Mutations in a nanobody designed against a PrtN family protein

The target is a pyocin activator PrtN family protein from Pseudomonadota, possibly a single domain of it: MNTNFALLARFESPTINLKDVTEEFFGIRINTAMMKIKAKEFPVPTFKLMAEQRCPTFIKVEDLAAYIDKQHAEAKAEWQSVNGC

The starting binder is a 118-residue nanobody (VHH): QVQLQESGGGLVQAGGSLRLSCAASGTIVSINLMGWYRQAPGKEREFVATIFRNGTTHYADSVKGRFTISRDNAKNTVYLQMNSLKPEDTAVYYCAVSVGNSPENQYWGQGTQVTVSS

Co-folded model of the target and the binder:
Amino acid sequence: MNTNFALLARFESPTINLKDVTEEFFGIRINTAMMKIKAKEFPVPTFKLMAEQRCPTFIKVEDLAAYIDKQHAEAKAEWQSVNGC
Amino acid sequence: QVQLQESGGGLVQAGGSLRLSCAASGTIVSINLMGWYRQAPGKEREFVATIFRNGTTHYADSVKGRFTISRDNAKNTVYLQMNSLKPEDTAVYYCAVSVGNSPENQYWGQGTQVTVSS
């Protein structure tokens, strides 16, 4: 299973509105995510298409996919060290 | 179950062109997303291009302007026209399709080798 292709199929876009993914993938509400972005603590690059405060914040599918794959790789390595793999 | 049949790979000199095809068959209700990925030896599988049922396309920056993805919805077939090929395009090219919005509905071809000689 390829994470990038799965996300493209699910969201039907190479860009995703951050509010649509914060709870599911990051376990936080959009306002908390925005505070983390301001504090330079959000783990995925974000952007706006315009320099307007009301403009939605977006992430690229490729960056979300890389983050998911990275988190999975780290968790698998930890699991293997505990279970003698 | 969906089966993918790829064709069109081969050896070509730099600057040349190839056209890849991938036909989807089997138990198919609707294919929303079709695409091409590639993998060079020792590298991770890399996004190349996708095309949605409505014709909307997206390309990796490395292939924009040189590669064109298209699809024939009646035949459930996706194409990749590759022009101005470079040695760095050398890879195994994989066709992918997604039926519905679930990761379990992702299907992949066996891959076709594209080799670009200088």
């Amino acid at each position: 299973m390829n994470t990038n292709f799965a996300l493209l199929a699910r969201f039907e876009s190479p860009t995703i509105n951050l509010k649509d993914v914060t709870e599911e993938f990051f376990g936080i509400r959009i306002n908390t995510a925005m505070m983390k972005i301001k504090a330079k603590e959000f783990p995925v690059p974000t952007f706006k298409l315009m320099a307007e405060q009301r403009c939605p914040t977006f992430i690229k599918v490729e960056d979300l996919a890389a983050y998911i794959d990275k988190q999975h790789a780290e968790a698998k390595a930890e699991w293997q060290s505990v279970n003698g793999c | 179950q969906v089966q993918l049949q790829e064709s069109g790979g081969g050896l070509v000199q730099a600057g040349g062109s190839l056209r890849l095809s991938c036909a989807a068959s089997g138990t198919i209700v609707s294919i929303n997303l079709m695409g091409w990925y590639r993998q060079a030896p020792g590298k991770e599988r890399e996004f190349v291009a996708t095309i949605f049922r409505n014709g909307t396309t997206h390309y990796a920056d490395s292939v924009k302007g040189r590669f064109t993805i298209s699809r024939d919805n009646a035949k459930n077939t996706v194409y990749l026209q590759m022009n101005s090929l470079k040695p760095e395009d050398t890879a195994v090219y994989y066709c992918a399709v997604s039926v519905g919005n679930s990761p379990e509905n992702q299907y992949w071809g066996q891959g076709t080798q594209v080799t670009v000689s200088s």

The site comprises the target's N-terminal M1 and N2, a helix bearing N4, F5, L8 and A9, and the following loop with E12 and P14. Binder residues L33, Y37, T50, A96, S98, Q106 and W108 surround target F5, while binder F52 and H58 meet the loop. Numbering is sequential along each chain and follows no antibody scheme.

All structures and binding outcomes are computed predictions, not measurements. Every mutation is in the binder, and each variant is compared with its parent, the best design up to that point.

1. Adding T56S should make binding tighter. Neither side chain at this CDR2 position keeps a steady contact with the target. Elsewhere, binder N32 gains a hydrogen bond to the backbone of target A9, and binder F52 now reaches target L8 and S13. Removing the methyl group may let the loop settle differently, an indirect effect. T56S is carried forward.

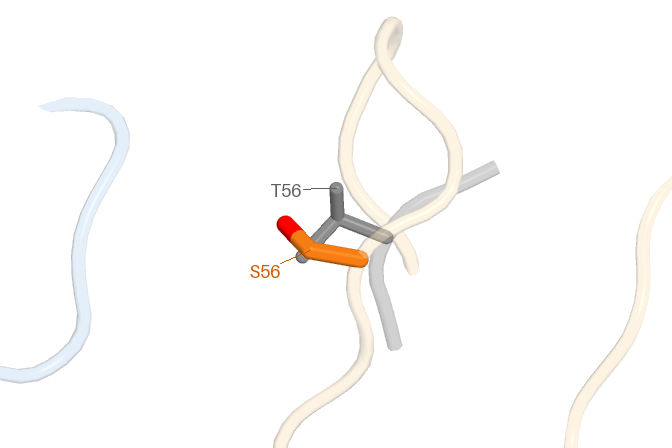
T56S, with no target residue near enough to draw; close-ups show the old side chain in gray, the new in orange and target residues in blue. The close-ups each come from a single predicted structure, whose polar contacts are dashed; the discussion ignores those that don't recur across predictions.

2. With N32V+P103D+Q106K, the binder is likely far looser than the parent. No reliable bound arrangement emerges, so the new contacts are unknown. In the parent, N32 (CDR1) hydrogen-bonds to the backbone of target A9, and P103 (CDR3) grazes target M1 and A6. Q106 (CDR3) lies against target M1 and F5 and hydrogen-bonds to the N2 backbone. Valine has no polar side chain, and the other mutations bring charges to an uncharged stretch, but their effects cannot be separated. The parent stays.

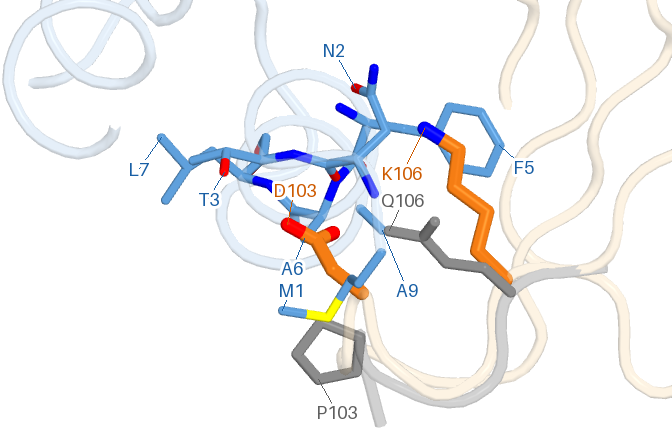
Q106K and P103D, laid onto the parent's pose, near target M1, N2, F5, A6 and A9.

3. I31T is predicted to be neutral for binding. This CDR1 position has no lasting target contact as isoleucine or threonine, which may explain why a smaller, more polar side chain is tolerated. The mutation is not kept.

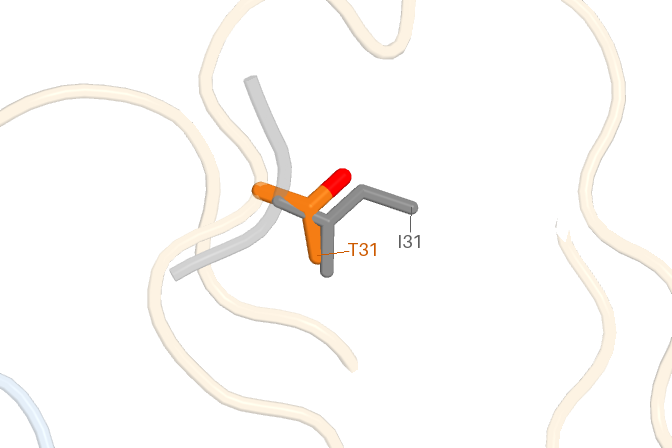
I31T, with no target residue in drawing range.

4. Variant I28T has increased predicted affinity relative to the parent. Residue 28, also in CDR1, holds no steady contact before or after. However, binder R53 forms a salt bridge with target E12, and binder N101 settles against target A9, hydrogen-bonding to its backbone as N32 lets go. The new pairings plausibly account for the gain, though how threonine brings them about is unclear. I28T joins T56S in the parent.

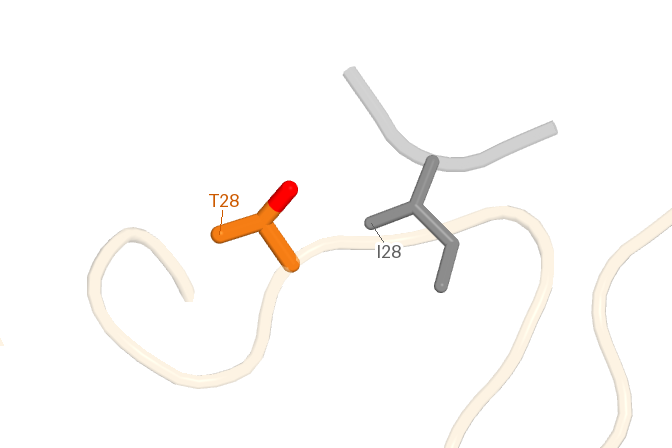
I28T, with the old binder laid onto the new pose and no target residue close enough to show.

5. Adding F52Y should weaken binding. In CDR2, F52 spans target L8, E12, S13 and P14, whereas tyrosine retains only E12 and S13. The added hydroxyl may displace the ring from the nonpolar leucine and proline. F52 is retained.

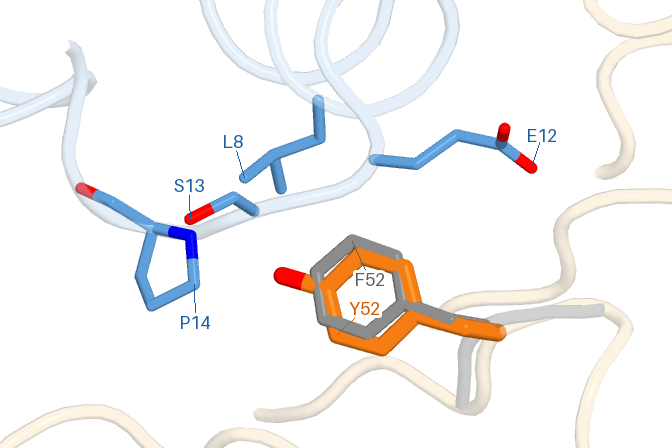
F52Y beside target L8, E12, S13 and P14.

6. The L33Y binder is likely much looser than the parent. L33, in CDR1, rests against F5, L8 and A9 of the target helix. Tyrosine touches A9 and E12 and hydrogen-bonds to E12, but gives up F5 and L8. Binder Y37 also loses target N2, binder T50 loses target L8, and the bond from binder N101 to the A9 backbone breaks. The ring appears too large for this hydrophobic spot, and its hydrogen bond does not compensate. L33 stays.

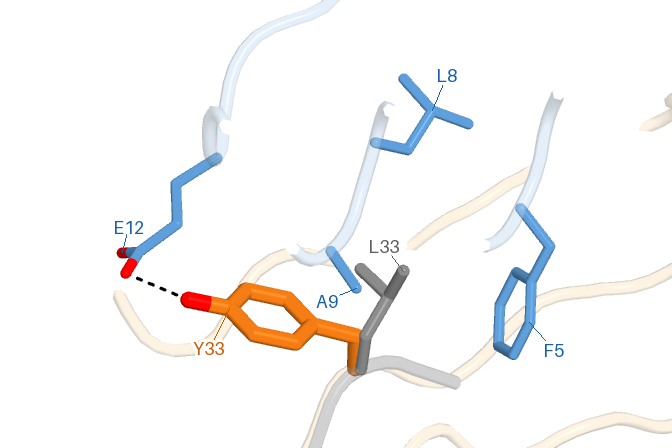
L33Y with target F5, L8, A9 and E12.

7. S98A is expected to be neutral for binding. Serine and alanine at this CDR3 position both touch target F5, suggesting that the contact needs no hydroxyl. The parent is unchanged.

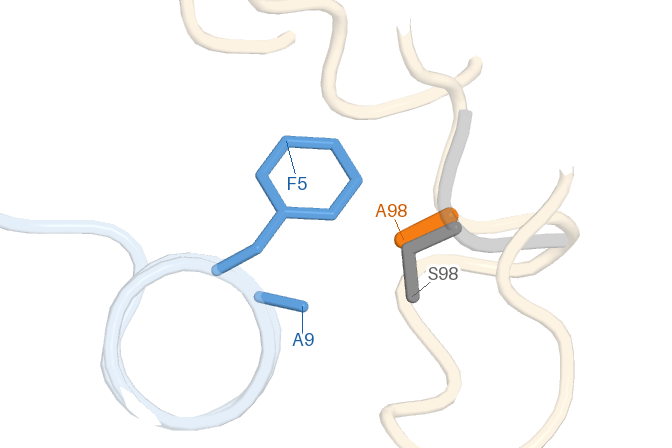
S98A next to target F5 and A9.

8. Variant I31T, now on the parent containing I28T, matches it in predicted affinity. Again neither side chain engages the target steadily, so the nearby threonine does not seem to alter this position's tolerance. I31 remains.

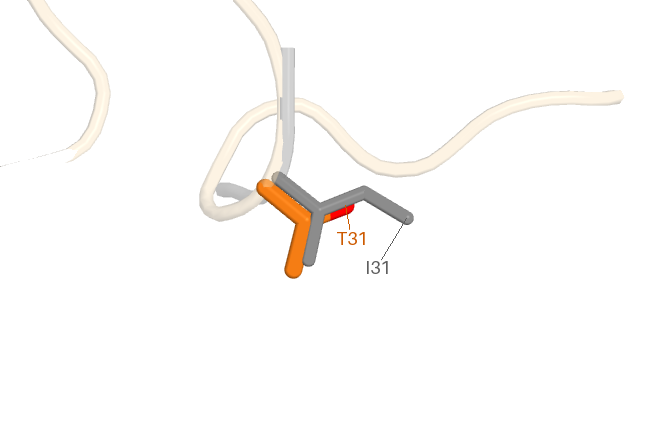
I31T on the I28T parent, with no target residue near enough to appear.

9. Introducing F52M should make binding weaker. Methionine keeps target E12 and S13 but loses L8 and P14, as tyrosine does in variant 5. Hydrophobicity alone seems insufficient, since a flexible chain lacks the broad, flat face of a phenyl ring. The mutation is dropped.

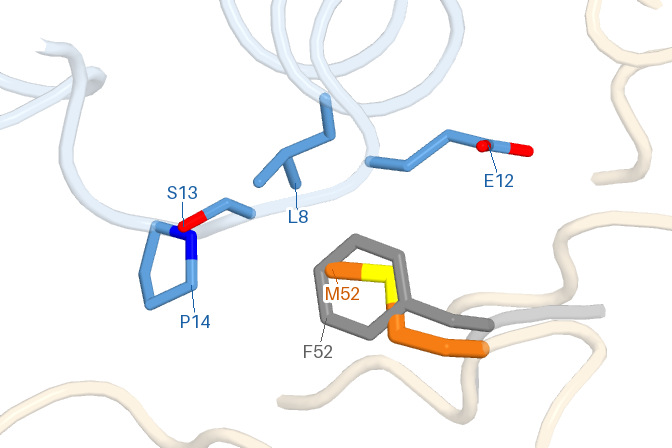
F52M alongside target L8, E12, S13 and P14.

10. With S98A+G100N+N101Y, all in CDR3, the binder is likely tighter than the parent. A98 still touches target F5, and residue 100 has no steady contact in either form. N101 hydrogen-bonds to target E12 and the A9 backbone, whereas Y101 lies against both residues without those bonds. Binder F47 gains target N4, binder P103 gains target R10, and binder H58 hydrogen-bonds to target E62. Meanwhile, binder F52 leaves target L8 and binder Q106 loses its close fit against target N2. S98A alone is neutral in variant 7, which points to the other mutations or to the combination, without isolating a cause. All three are carried forward.

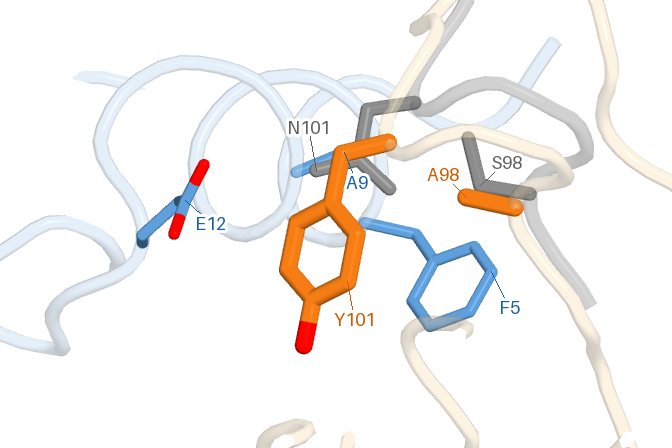
N101Y and S98A with target F5, A9 and E12.

11. L33A+V97W+Y101R is predicted to be unfavorable for binding. A33 keeps target A9 but no longer reaches F5 or L8. In CDR3, W97 only brushes target F5, as valine does, and R101 holds no steady contact despite a charge complementary to target E12. The binder–target pairs F47–N4, T50–L8 and H58–E62 disappear, while F52–L8 and Q106–N2 return. Reduced coverage of the helix is a plausible cause, but no single mutation can be blamed. None is kept.

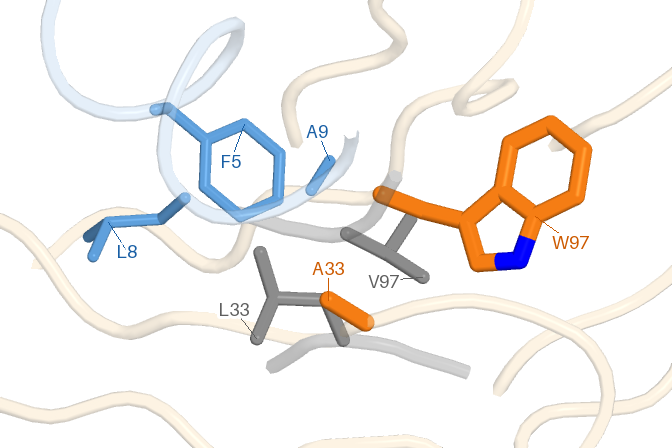
L33A and V97W near target F5, L8 and A9.

12. Variant F52Y, made on the parent with the altered CDR3, has decreased predicted affinity. This time tyrosine preserves the contacts with target E12, S13 and P14 and adds a hydrogen bond to the S13 backbone. The bond from binder H58 to target E62 is lost, however. The hydroxyl may shift the local fit, and lost P14 contact cannot be the whole explanation for tyrosine's cost. F52 stays.

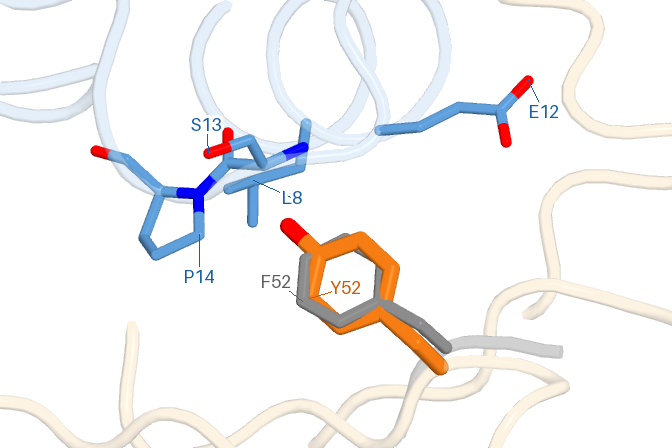
F52Y on the later parent, with target L8, E12, S13 and P14.

13. Adding G35D should make binding far weaker. Glycine at this CDR1 position hardly reaches target F5, while aspartate presses against it. Binder F47 loses target N4 and L8, and binder P103 loses target R10. A carboxylate is costly to bury beside a phenyl ring, and its bulk probably takes up space that the helix needs. G35 is retained.

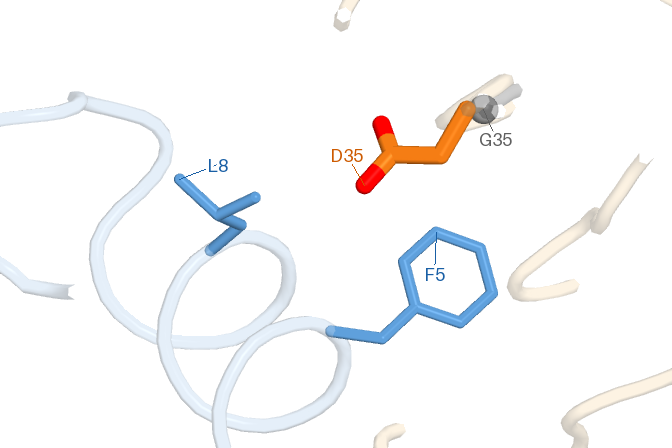
G35D beside target F5 and L8.

14. The F52V binder is likely looser than the parent. Valine touches only target E12, apparently being too short to reach S13 and P14. The binder–target pairs F47–N4, H58–E62 and P103–R10 are also lost. A new salt bridge from binder D61 to target K60 does not make up the difference, and the parent stands.

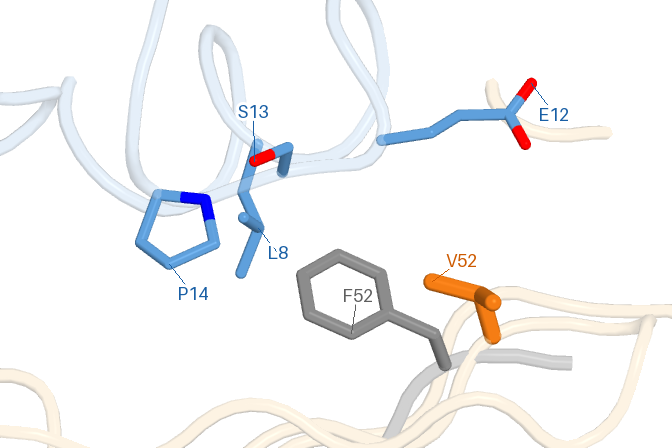
F52V with target L8, E12, S13 and P14.

15. A96M is expected to be unfavorable for binding. Both side chains at this CDR3 position contact target F5. Binder Y37 gains a hydrogen bond to target N2, but the binder–target pairs F47–N4, H58–E62 and P103–R10 disappear, and binder D61 comes close to the like-charged target E62. The longer side chain may crowd F5 and shift the whole interface. A96 remains.

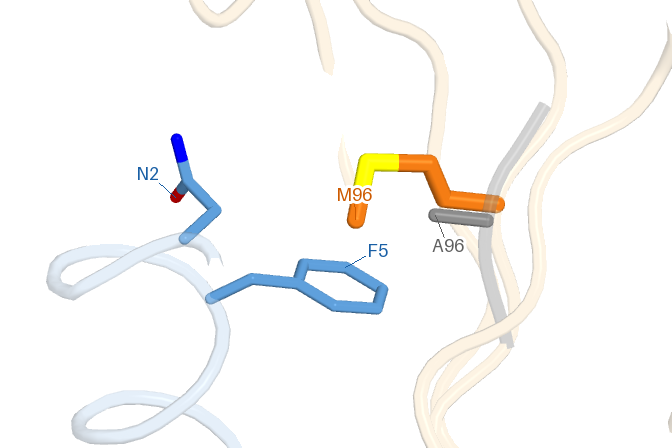
A96M next to target N2 and F5.

16. Variant F52K shows reduced predicted affinity relative to the parent. Lysine lies along target E12 and hydrogen-bonds to its backbone, but forms no salt bridge and gives up S13 and P14. Binder T50 loses target L8, and binder H58 its bond to target E62. A positive charge here seems a poor trade for the ring's surface, and it is not adopted.

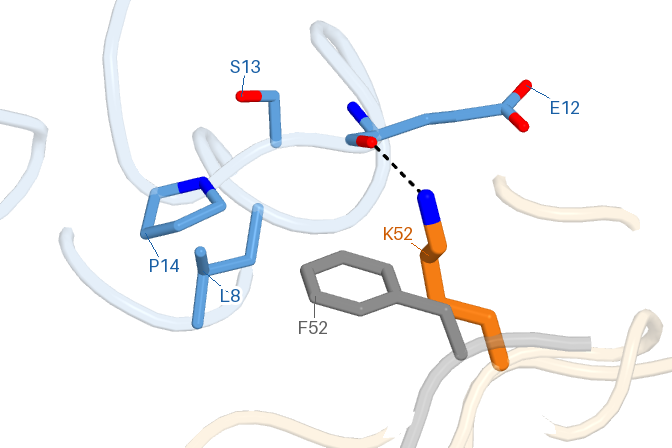
F52K near target L8, E12, S13 and P14.

17. Introducing F52H should loosen binding. Histidine keeps target E12 but not S13 or P14, and the binder–target pairs F47–N4, T50–L8 and H58–E62 are lost. A smaller, more polar ring appears unable to cover the loop as phenylalanine does. The parent is retained.

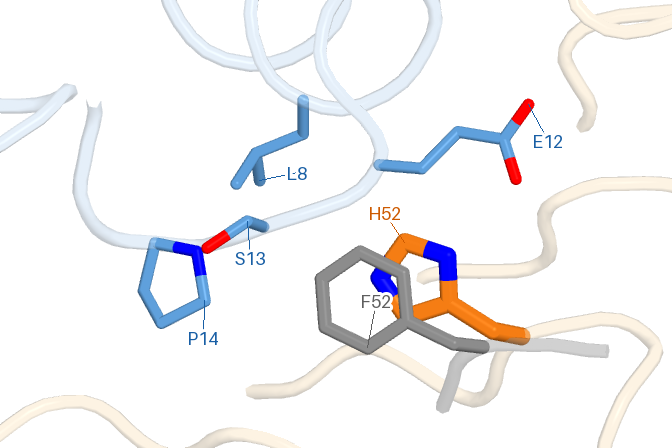
F52H facing target L8, E12, S13 and P14.

18. With Y101F, the binder is likely looser than the parent. Phenylalanine contacts target A9 and E12 just as tyrosine does. Binder F52 regains target L8, while binder P103 loses target R10. The hydroxyl appears to matter, perhaps by positioning CDR3, but it shows no hydrogen bond to the target and the direct contacts do not explain the result. Y101 stays.

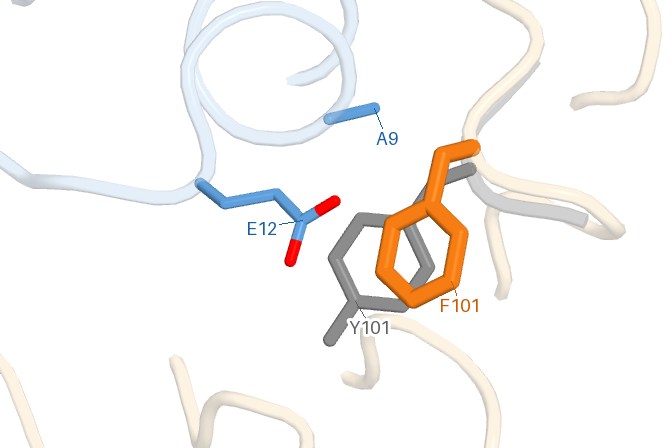
Y101F with target A9 and E12.

19. Y101L is predicted to be unfavorable for binding. Leucine also preserves the contacts with target A9 and E12. Binder F52 regains target L8, and binder P103 trades target A6 and R10 for M1. The loss of R10 with both nonpolar replacements suggests that tyrosine helps hold CDR3 along the helix. The mutation is not kept.

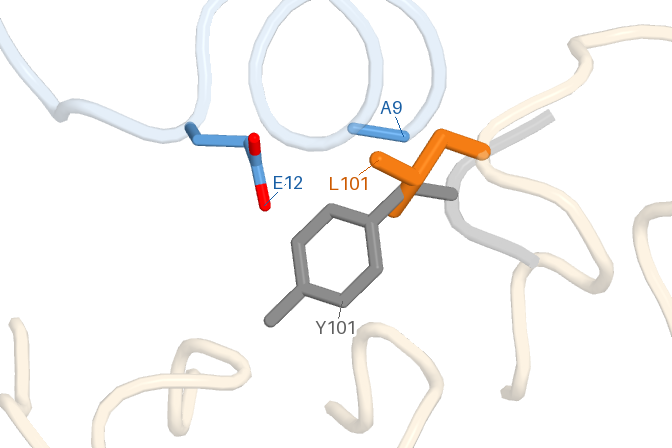
Y101L beside target A9 and E12.

The best design overall is variant 10, which carries I28T+T56S+S98A+G100N+N101Y. Its predicted binding is far better than that of the starting design, with moderate confidence in the modelled interface.

Its sequence is: QVQLQESGGGLVQAGGSLRLSCAASGTTVSINLMGWYRQAPGKEREFVATIFRNGSTHYADSVKGRFTISRDNAKNTVYLQMNSLKPEDTAVYYCAVAVNYSPENQYWGQGTQVTVSS

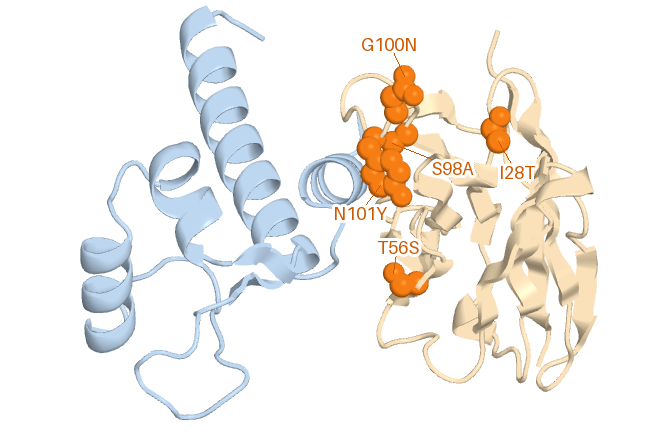
The final complex, with the target in pale blue, the binder in pale orange and side chains that differ from the start as orange spheres.

The predictions favor a binder that encloses target F5 and covers L8 and A9 without crowding them. Leucine suits binder position 33, with glycine at 35, alanine at 96, and alanine or serine at 98. Binder Y37, Q106 and W108 complete the wall around F5, and F47 and T50 cover L8. Hydrogen bonds from Y37 to target N4 and the F5 backbone, and from Q106 to the N2 backbone, anchor the target's N-terminal end, although these residues are not tested singly.

At the target loop E12–P14, the predictions favor phenylalanine at binder position 52 over tyrosine, methionine, valine, lysine and histidine. At position 101, against target A9 and E12, they favor tyrosine over phenylalanine and leucine. The best design also pairs binder R53 with target E12, H58 with E62, and P103 with A6 and R10. Away from the interface, T28 and S56 appear to help the binder indirectly, while position 31 accepts isoleucine or threonine.

The changes to avoid are added bulk or buried charge around target F5, and replacement of binder F52 or Y101. In these predictions, a new hydrogen bond or salt bridge does not repay lost coverage of the target's helix and loop.